Engineer: The site on this bacterial DUF5615 domain-containing protein mixes greasy side chains with charged and polar ones, so a binder must cover the former without stranding the latter away from water. Our binder is an antibody Fv.

Target: MPLMKRLRQMRILLDENFPLDFVKLCVADKMTVLYVHSLGWSGVKNGDLLRRAANVCEVFVTLDRNLEFQQNIKVLPFGVVVLCARSNRIADLAPHIDSLLKAASRVRLGKVEHVGRISAA

Starting design: VH: QVQLVQSGAEVKKPGASVKVSCKASGYISYNFVIHWVRQAPGQGLEWMGYITLKEGFINYHQNFKDRVTMTRDTSISTAYMELSRLRSDDTAVYYCARMPTRTPRDPGPYPWGQGTTVTVSS VL: DIVMSQSPSSLSASVGDRVTITCKSSQSLYISEIKQNFLAWYQQKPGKSPKLLIYWASSRQSGVPDRFSGSGSGTDFTLTISSLQPEDFATYYCQQYLVDTTFGQGTKLEIK

In silico complex, binder last:
Amino acid sequence: MPLMKRLRQMRILLDENFPLDFVKLCVADKMTVLYVHSLGWSGVKNGDLLRRAANVCEVFVTLDRNLEFQQNIKVLPFGVVVLCARSNRIADLAPHIDSLLKAASRVRLGKVEHVGRISAA
Amino acid sequence: QVQLVQSGAEVKKPGASVKVSCKASGYISYNFVIHWVRQAPGQGLEWMGYITLKEGFINYHQNFKDRVTMTRDTSISTAYMELSRLRSDDTAVYYCARMPTRTPRDPGPYPWGQGTTVTVSS
Amino acid sequence: DIVMSQSPSSLSASVGDRVTITCKSSQSLYISEIKQNFLAWYQQKPGKSPKLLIYWASSRQSGVPDRFSGSGSGTDFTLTISSLQPEDFATYYCQQYLVDTTFGQGTKLEIK
């Protein structure tokens, strides 16, 4: 439908390390949520995954805190959101859904937003 | 209104390198992707890869990754494609282009450059 | 790579004819979350650069006459020219842009 080209619906892509239960909870107006596993991209290595992400999404969402130190995020044609949680279990991830979706809505191309808490020292 | 203007034709010997330029004129957004495509005489279109003009993100097709280098100069809105260790079967017209390989919220325009003929002969 | 296969390789037709060209991909180009097919059609005349006609399988690019239409989903796609004009004799290519990008081998449309 041509009207969908005028809706500012952002596409976000969650990496395969998120549990499906969490992905199903990531629902927001004006966002389309994609999941690496649902696209048939499980096991695709990070460099190739980022090249594929460039064709389908404006924001890549990951649990991998080290991504920005291993990849040149500055040159990516999309934004990155890193969720910093204690584990990938739903109980540790679900409290961050609203913060995650808000960060995804504001992150700019080639930038990284971090969501969640770093453990208190 | 965006136009892509390419450098002129090149004649090269096998083993040499060629560097083709593609100057974008008009409004240049962030995430402005320039694709490179070649077409051998009488043949179809072969995608070589892309570079984002402002950010410098690069994606090479696997068949070219060992011989192609894509660069850009943001100060003159120009992308470059360099192909090394040329062979006679690299004889082709080389195009730069904008394409709908992004999200549907980038409707274009999607112009192609005029093409650059590269002839590789001994 | 996702392989794109066009049919026919060449076609002869007269002005006023309805023409169909098909394109098949080795993998589905449809993403249900987006409700879109990552498929485009191009026209190329001899000595000229390709020109985008259709993207997202069925969306006409600005300035493309409405006699050009695209249809299909998943792996099977069709470009239709409803009433062929003299300026439509060219080579036509399909393109997938889901994983990198690949072009079909082309369909040459000639005057009968």

Analyst: Every structure and binding effect here is computed, not measured. HC and LC mark the binder's heavy and light chains, and numbering is sequential along each chain.

Engineer: The first round is HC F57W. The phenylalanine lies against target V75, L76 and P77, with a backbone hydrogen bond to V75.

Analyst: That is a predicted loss. No reliable pose emerges, though the larger ring may fit this patch poorly.

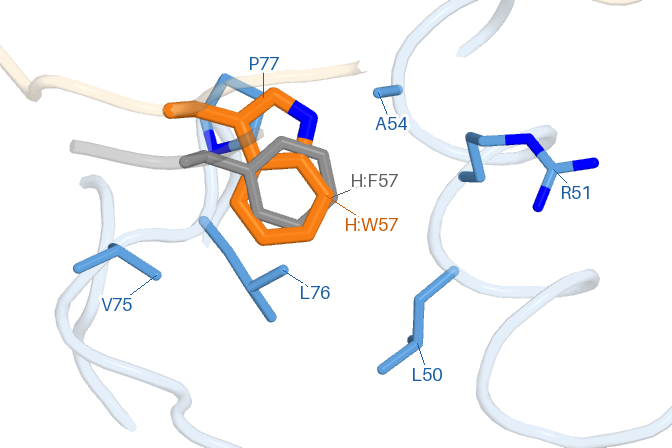
HC F57W near target V75, L76 and P77, with the old side chain gray, the new one orange and target residues blue. These views use one predicted model apiece and draw its polar contacts as dashes; the text goes by what most predictions agree on, which may be fewer bonds.

Engineer: What about HC N59Y, where the asparagine rests against target R51?

Analyst: It is expected to hurt. The variant cannot be placed with confidence, so contacts offer no explanation.

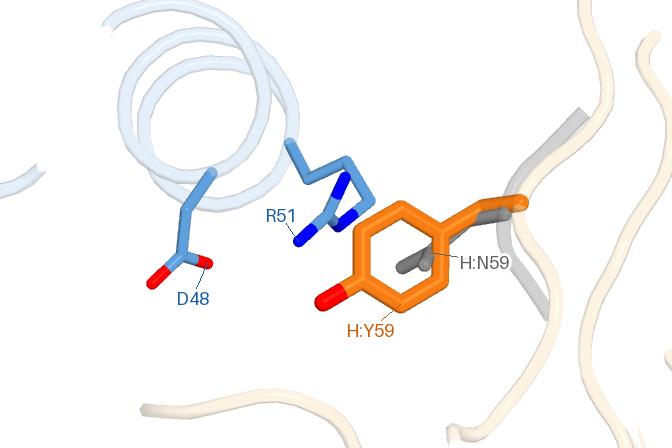
HC N59Y overlaid on the earlier pose, near target D48 and R51.

Engineer: And HC N59D, putting an acid beside that same arginine?

Analyst: Also a predicted loss, with an uncertain pose. Opposite charge alone appears insufficient to replace the neutral amide.

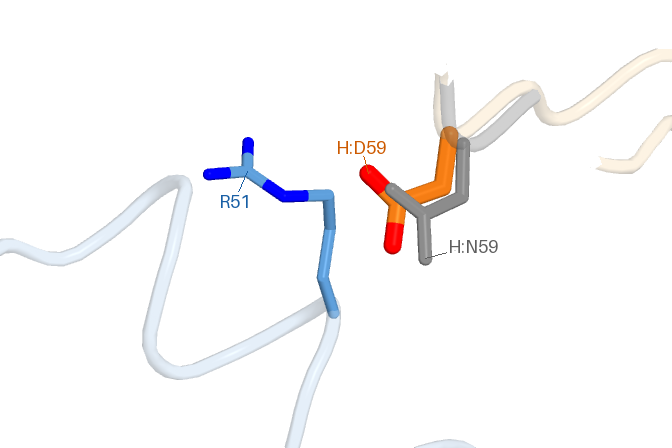
HC N59D overlaid on the earlier pose, beside target R51.

Engineer: HC P104D replaces a CDR-H3 proline that touches target R11.

Analyst: This predicted gain becomes the best design so far. The aspartate makes no steady target contact, so the cause is unclear; a freer backbone or attraction to nearby arginines might contribute.

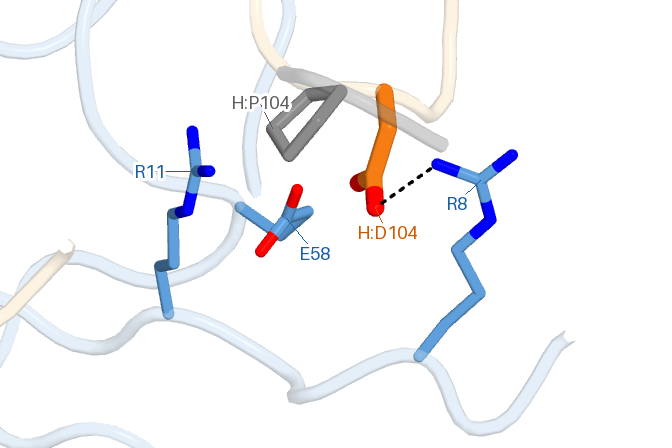
HC P104D with target R8, R11 and E58.

Engineer: On that background, how does LC L98T fare? The leucine's backbone hydrogen-bonds to target N55.

Analyst: It is expected to hurt badly, and its pose is unresolved. Threonine has the same backbone groups, so perhaps the leucine side chain helps position the loop.

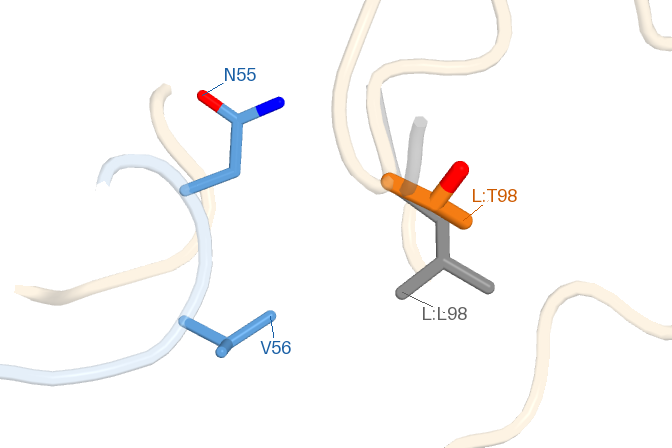
LC L98T overlaid on the earlier pose, near target N55 and V56.

Engineer: LC F38L changes the ring that sits against target V56.

Analyst: The predicted loss is large. Without a dependable pose, I can only suggest that leucine covers the valine less well than a broad ring does.

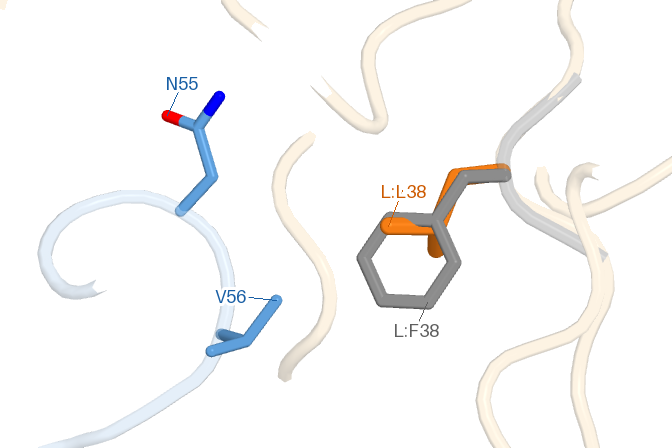
LC F38L overlaid on the earlier pose, near target N55 and V56.

Engineer: Back at the leucine whose backbone bonds to target N55, what does LC L98F do?

Analyst: It brings a large predicted loss and no trustworthy pose. With both threonine and phenylalanine disfavored, leucine's particular shape probably matters.

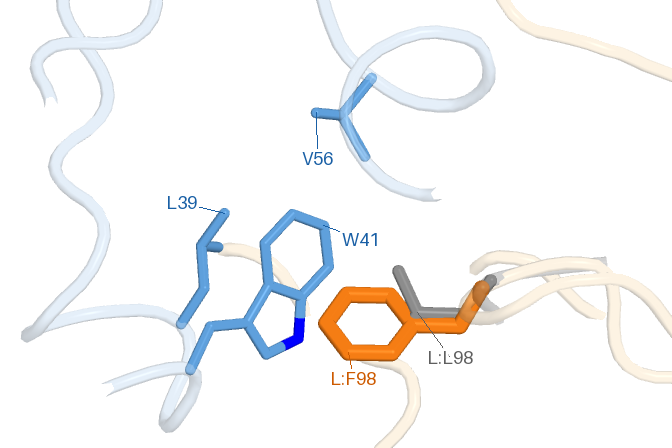
LC L98F with target L39, W41 and V56.

Engineer: HC E55L replaces a CDR-H2 glutamate lying against target L109.

Analyst: That is expected to help, and it carries forward. Leucine touches target V75 as well as L109, while HC R105 gains contact with target R8. A nonpolar side chain plausibly suits those greasy neighbors better than a carboxylate, which prefers water.

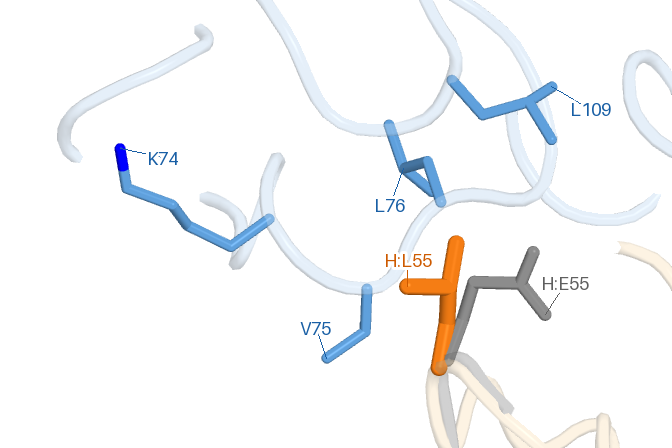
HC E55L with target K74, V75, L76 and L109.

Engineer: How about LC I34Y? The isoleucine contacts R11 and L34 on the target's strands.

Analyst: A large loss is predicted. The pose is uncertain, but tyrosine may be too long for that space.

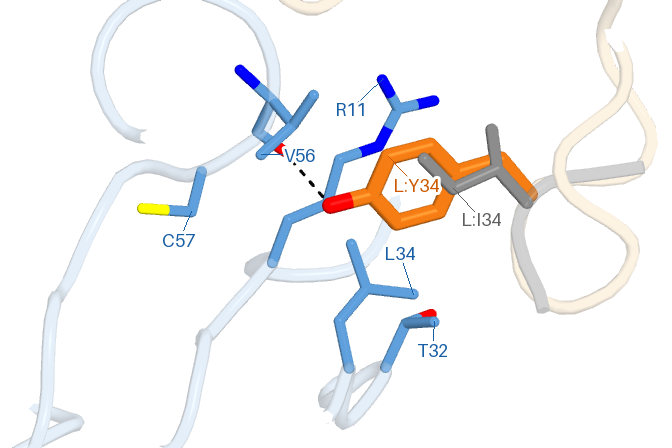
LC I34Y with target R11, T32 and L34.

Engineer: HC R102L swaps an arginine that touches target N55 and V56 and hydrogen-bonds to the backbones of C57 and P77.

Analyst: Predicted binding is essentially unchanged, so arginine stays. Leucine still touches target N55 and V56, and now meets R11, bonding to it through its own backbone. The new interactions may offset the lost ones.

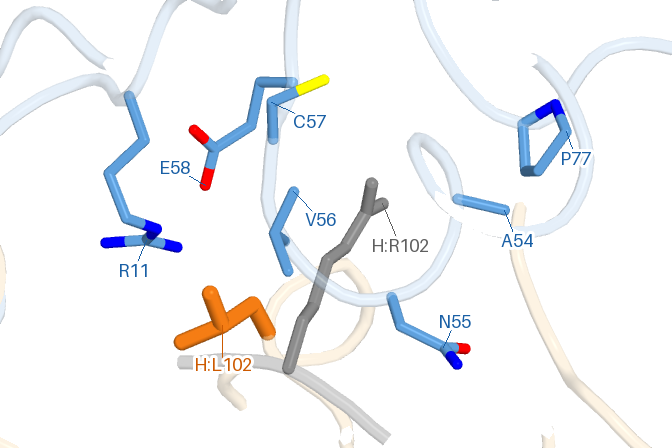
HC R102L with target R11, N55, V56, C57 and P77.

Engineer: LC F38Q puts an amide in place of the ring on target V56.

Analyst: It is expected to hurt considerably. Glutamine has no steady target contact. LC I34 shifts from target L34 to T32, LC E33 gains a hydrogen bond to target S38, and HC R102 loses its bond to target C57. Alongside the leucine result, this suggests the ring helps seat the surrounding interface.

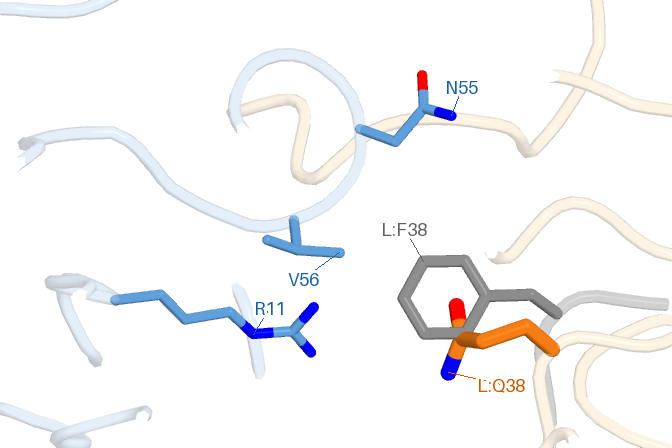
LC F38Q with target R11, N55 and V56.

Engineer: What happens with HC N59F, at the asparagine against target R51?

Analyst: A large predicted loss. Phenylalanine touches target R51, but HC F57 no longer does. HC L55 moves from target V75 to P77, and HC R105 leaves target R8. The ring may displace its neighbors, and all the substitutions here point toward a small, neutral residue.

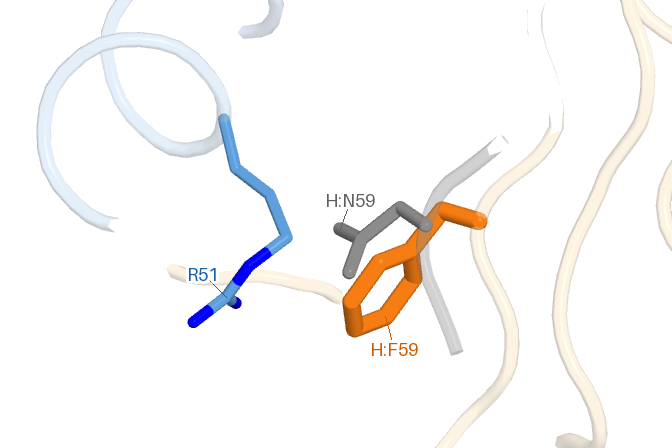
HC N59F beside target R51.

Engineer: HC F57V changes the ring that now spans target R51, V75, L76 and P77.

Analyst: Binding is expected to suffer greatly, and no pose is reliable. Valine may be too short to span the patch, just as tryptophan may be too bulky.

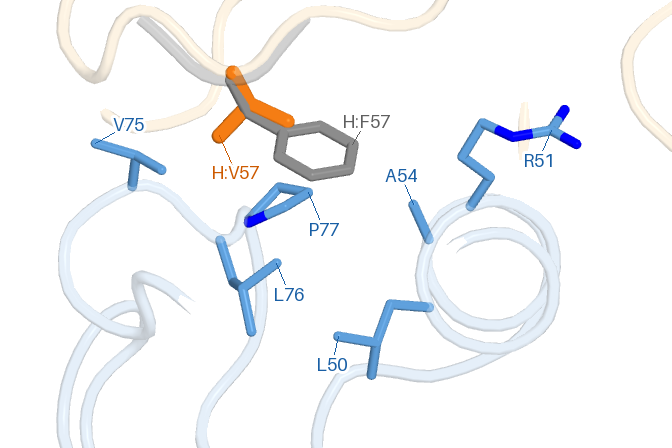
HC F57V with target R51, V75, L76 and P77.

Engineer: HC V33R alters a CDR-H1 valine with no steady target contact.

Analyst: It gives a predicted gain and joins the best design so far. Arginine hydrogen-bonds to target N55 and the backbone of A54, although HC R105 loses contact with target R8. Its length probably brings donors to a helix that valine cannot reach.

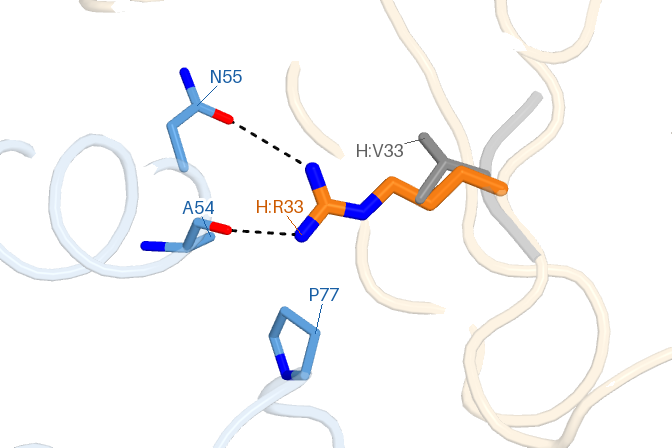
HC V33R with target A54, N55 and P77.

Engineer: And LC E33N, where the glutamate leans on target L34?

Analyst: That is a predicted loss. Asparagine keeps the contact and adds a hydrogen bond to the backbone of target V33, so the contacts do not explain it. Losing the negative charge might matter.

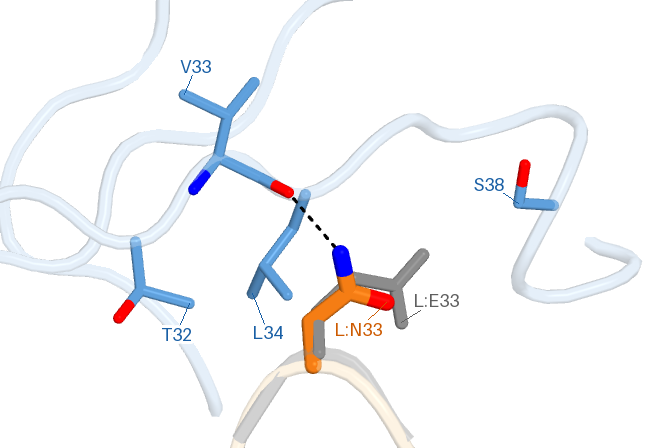
LC E33N with target T32, V33, L34 and S38.

Engineer: HC R33L exchanges the arginine bonded to target A54 and N55 for leucine.

Analyst: This is expected to hurt sharply. Leucine, like valine, makes no lasting target contact, supporting the inference that this position needs reach and hydrogen-bond donors.

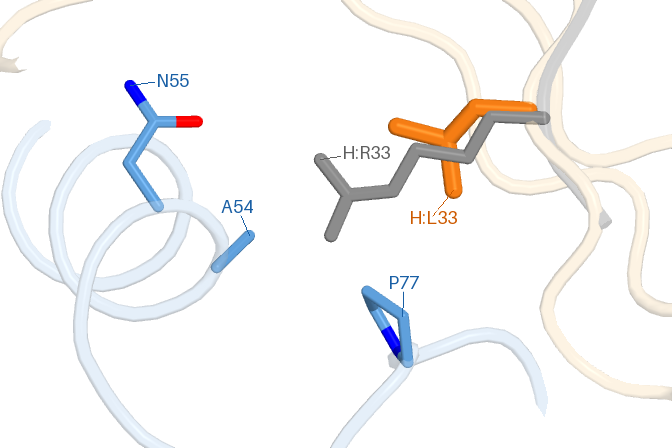
HC R33L with target A54, N55 and P77.

Engineer: HC R102G removes a side chain that, in the best design so far, rests on target N55 and V56.

Analyst: The predicted gain is large, and glycine is kept. Its backbone bonds to target R11, while HC T103 settles against target V56 and C57 and bonds through its backbone to R8. The salt bridge from HC R105 to target E58 disappears, as does the LC D100 backbone bond to target N55. Leucine also made the R11 bond without a predicted gain, so the likelier cause is room or flexibility for the loop to settle. That comparison is imperfect, since the leucine variant lacked HC R33.

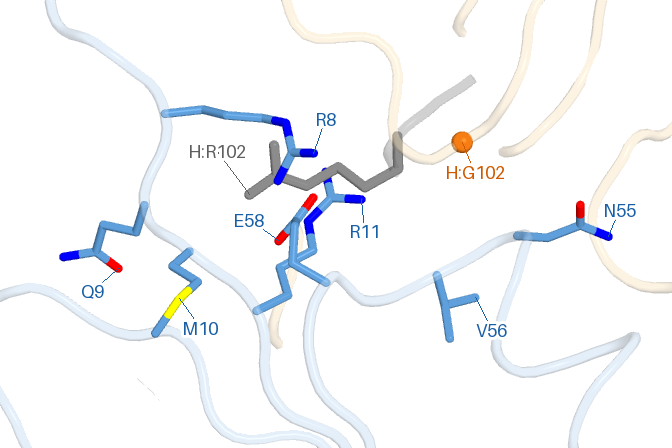
HC R102G with target R8, R11, N55, V56 and E58.

Engineer: Which design ranks highest overall?

Analyst: The one carrying HC V33R/E55L/R102G/P104D, with LC unchanged. It shows a large predicted gain over the start and a confidently modelled interface.

Its sequence: VH: QVQLVQSGAEVKKPGASVKVSCKASGYISYNFRIHWVRQAPGQGLEWMGYITLKLGFINYHQNFKDRVTMTRDTSISTAYMELSRLRSDDTAVYYCARMPTGTDRDPGPYPWGQGTTVTVSS VL: DIVMSQSPSSLSASVGDRVTITCKSSQSLYISEIKQNFLAWYQQKPGKSPKLLIYWASSRQSGVPDRFSGSGSGTDFTLTISSLQPEDFATYYCQQYLVDTTFGQGTKLEIK

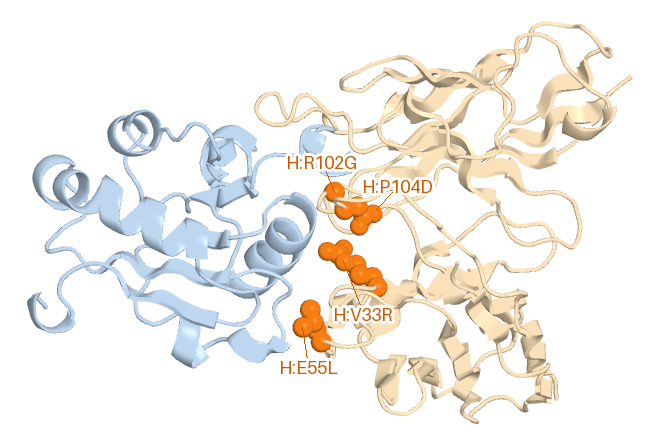
The whole final complex, with the target pale blue, the binder pale orange and side chains that differ from the start as orange spheres.

Engineer: So what does this target want from a binder?

Analyst: The predictions favor closely sized nonpolar side chains on its greasy patches: HC F57 across target V75, L76 and P77, HC L55 by target L109, LC F38 on target V56, and LC I34 against target R11 and L34. Along the target helix, they favor a long donor, HC R33, for A54 and N55, a small neutral amide, HC N59, beside R51, and leucine at LC 98, whose backbone bonds to N55. In CDR-H3, they prefer HC G102 and D104, in a loop that meets target R8 and R11 largely through backbone hydrogen bonds.

They argue against resizing HC F57, removing the ring at LC 38, placing aromatics at HC 59, LC 34 or LC 98, and using aliphatic residues at HC 33. They also disfavor aspartate at HC 59 and asparagine in place of LC E33: a plausible charge pair or an extra hydrogen bond does not by itself bring a predicted gain.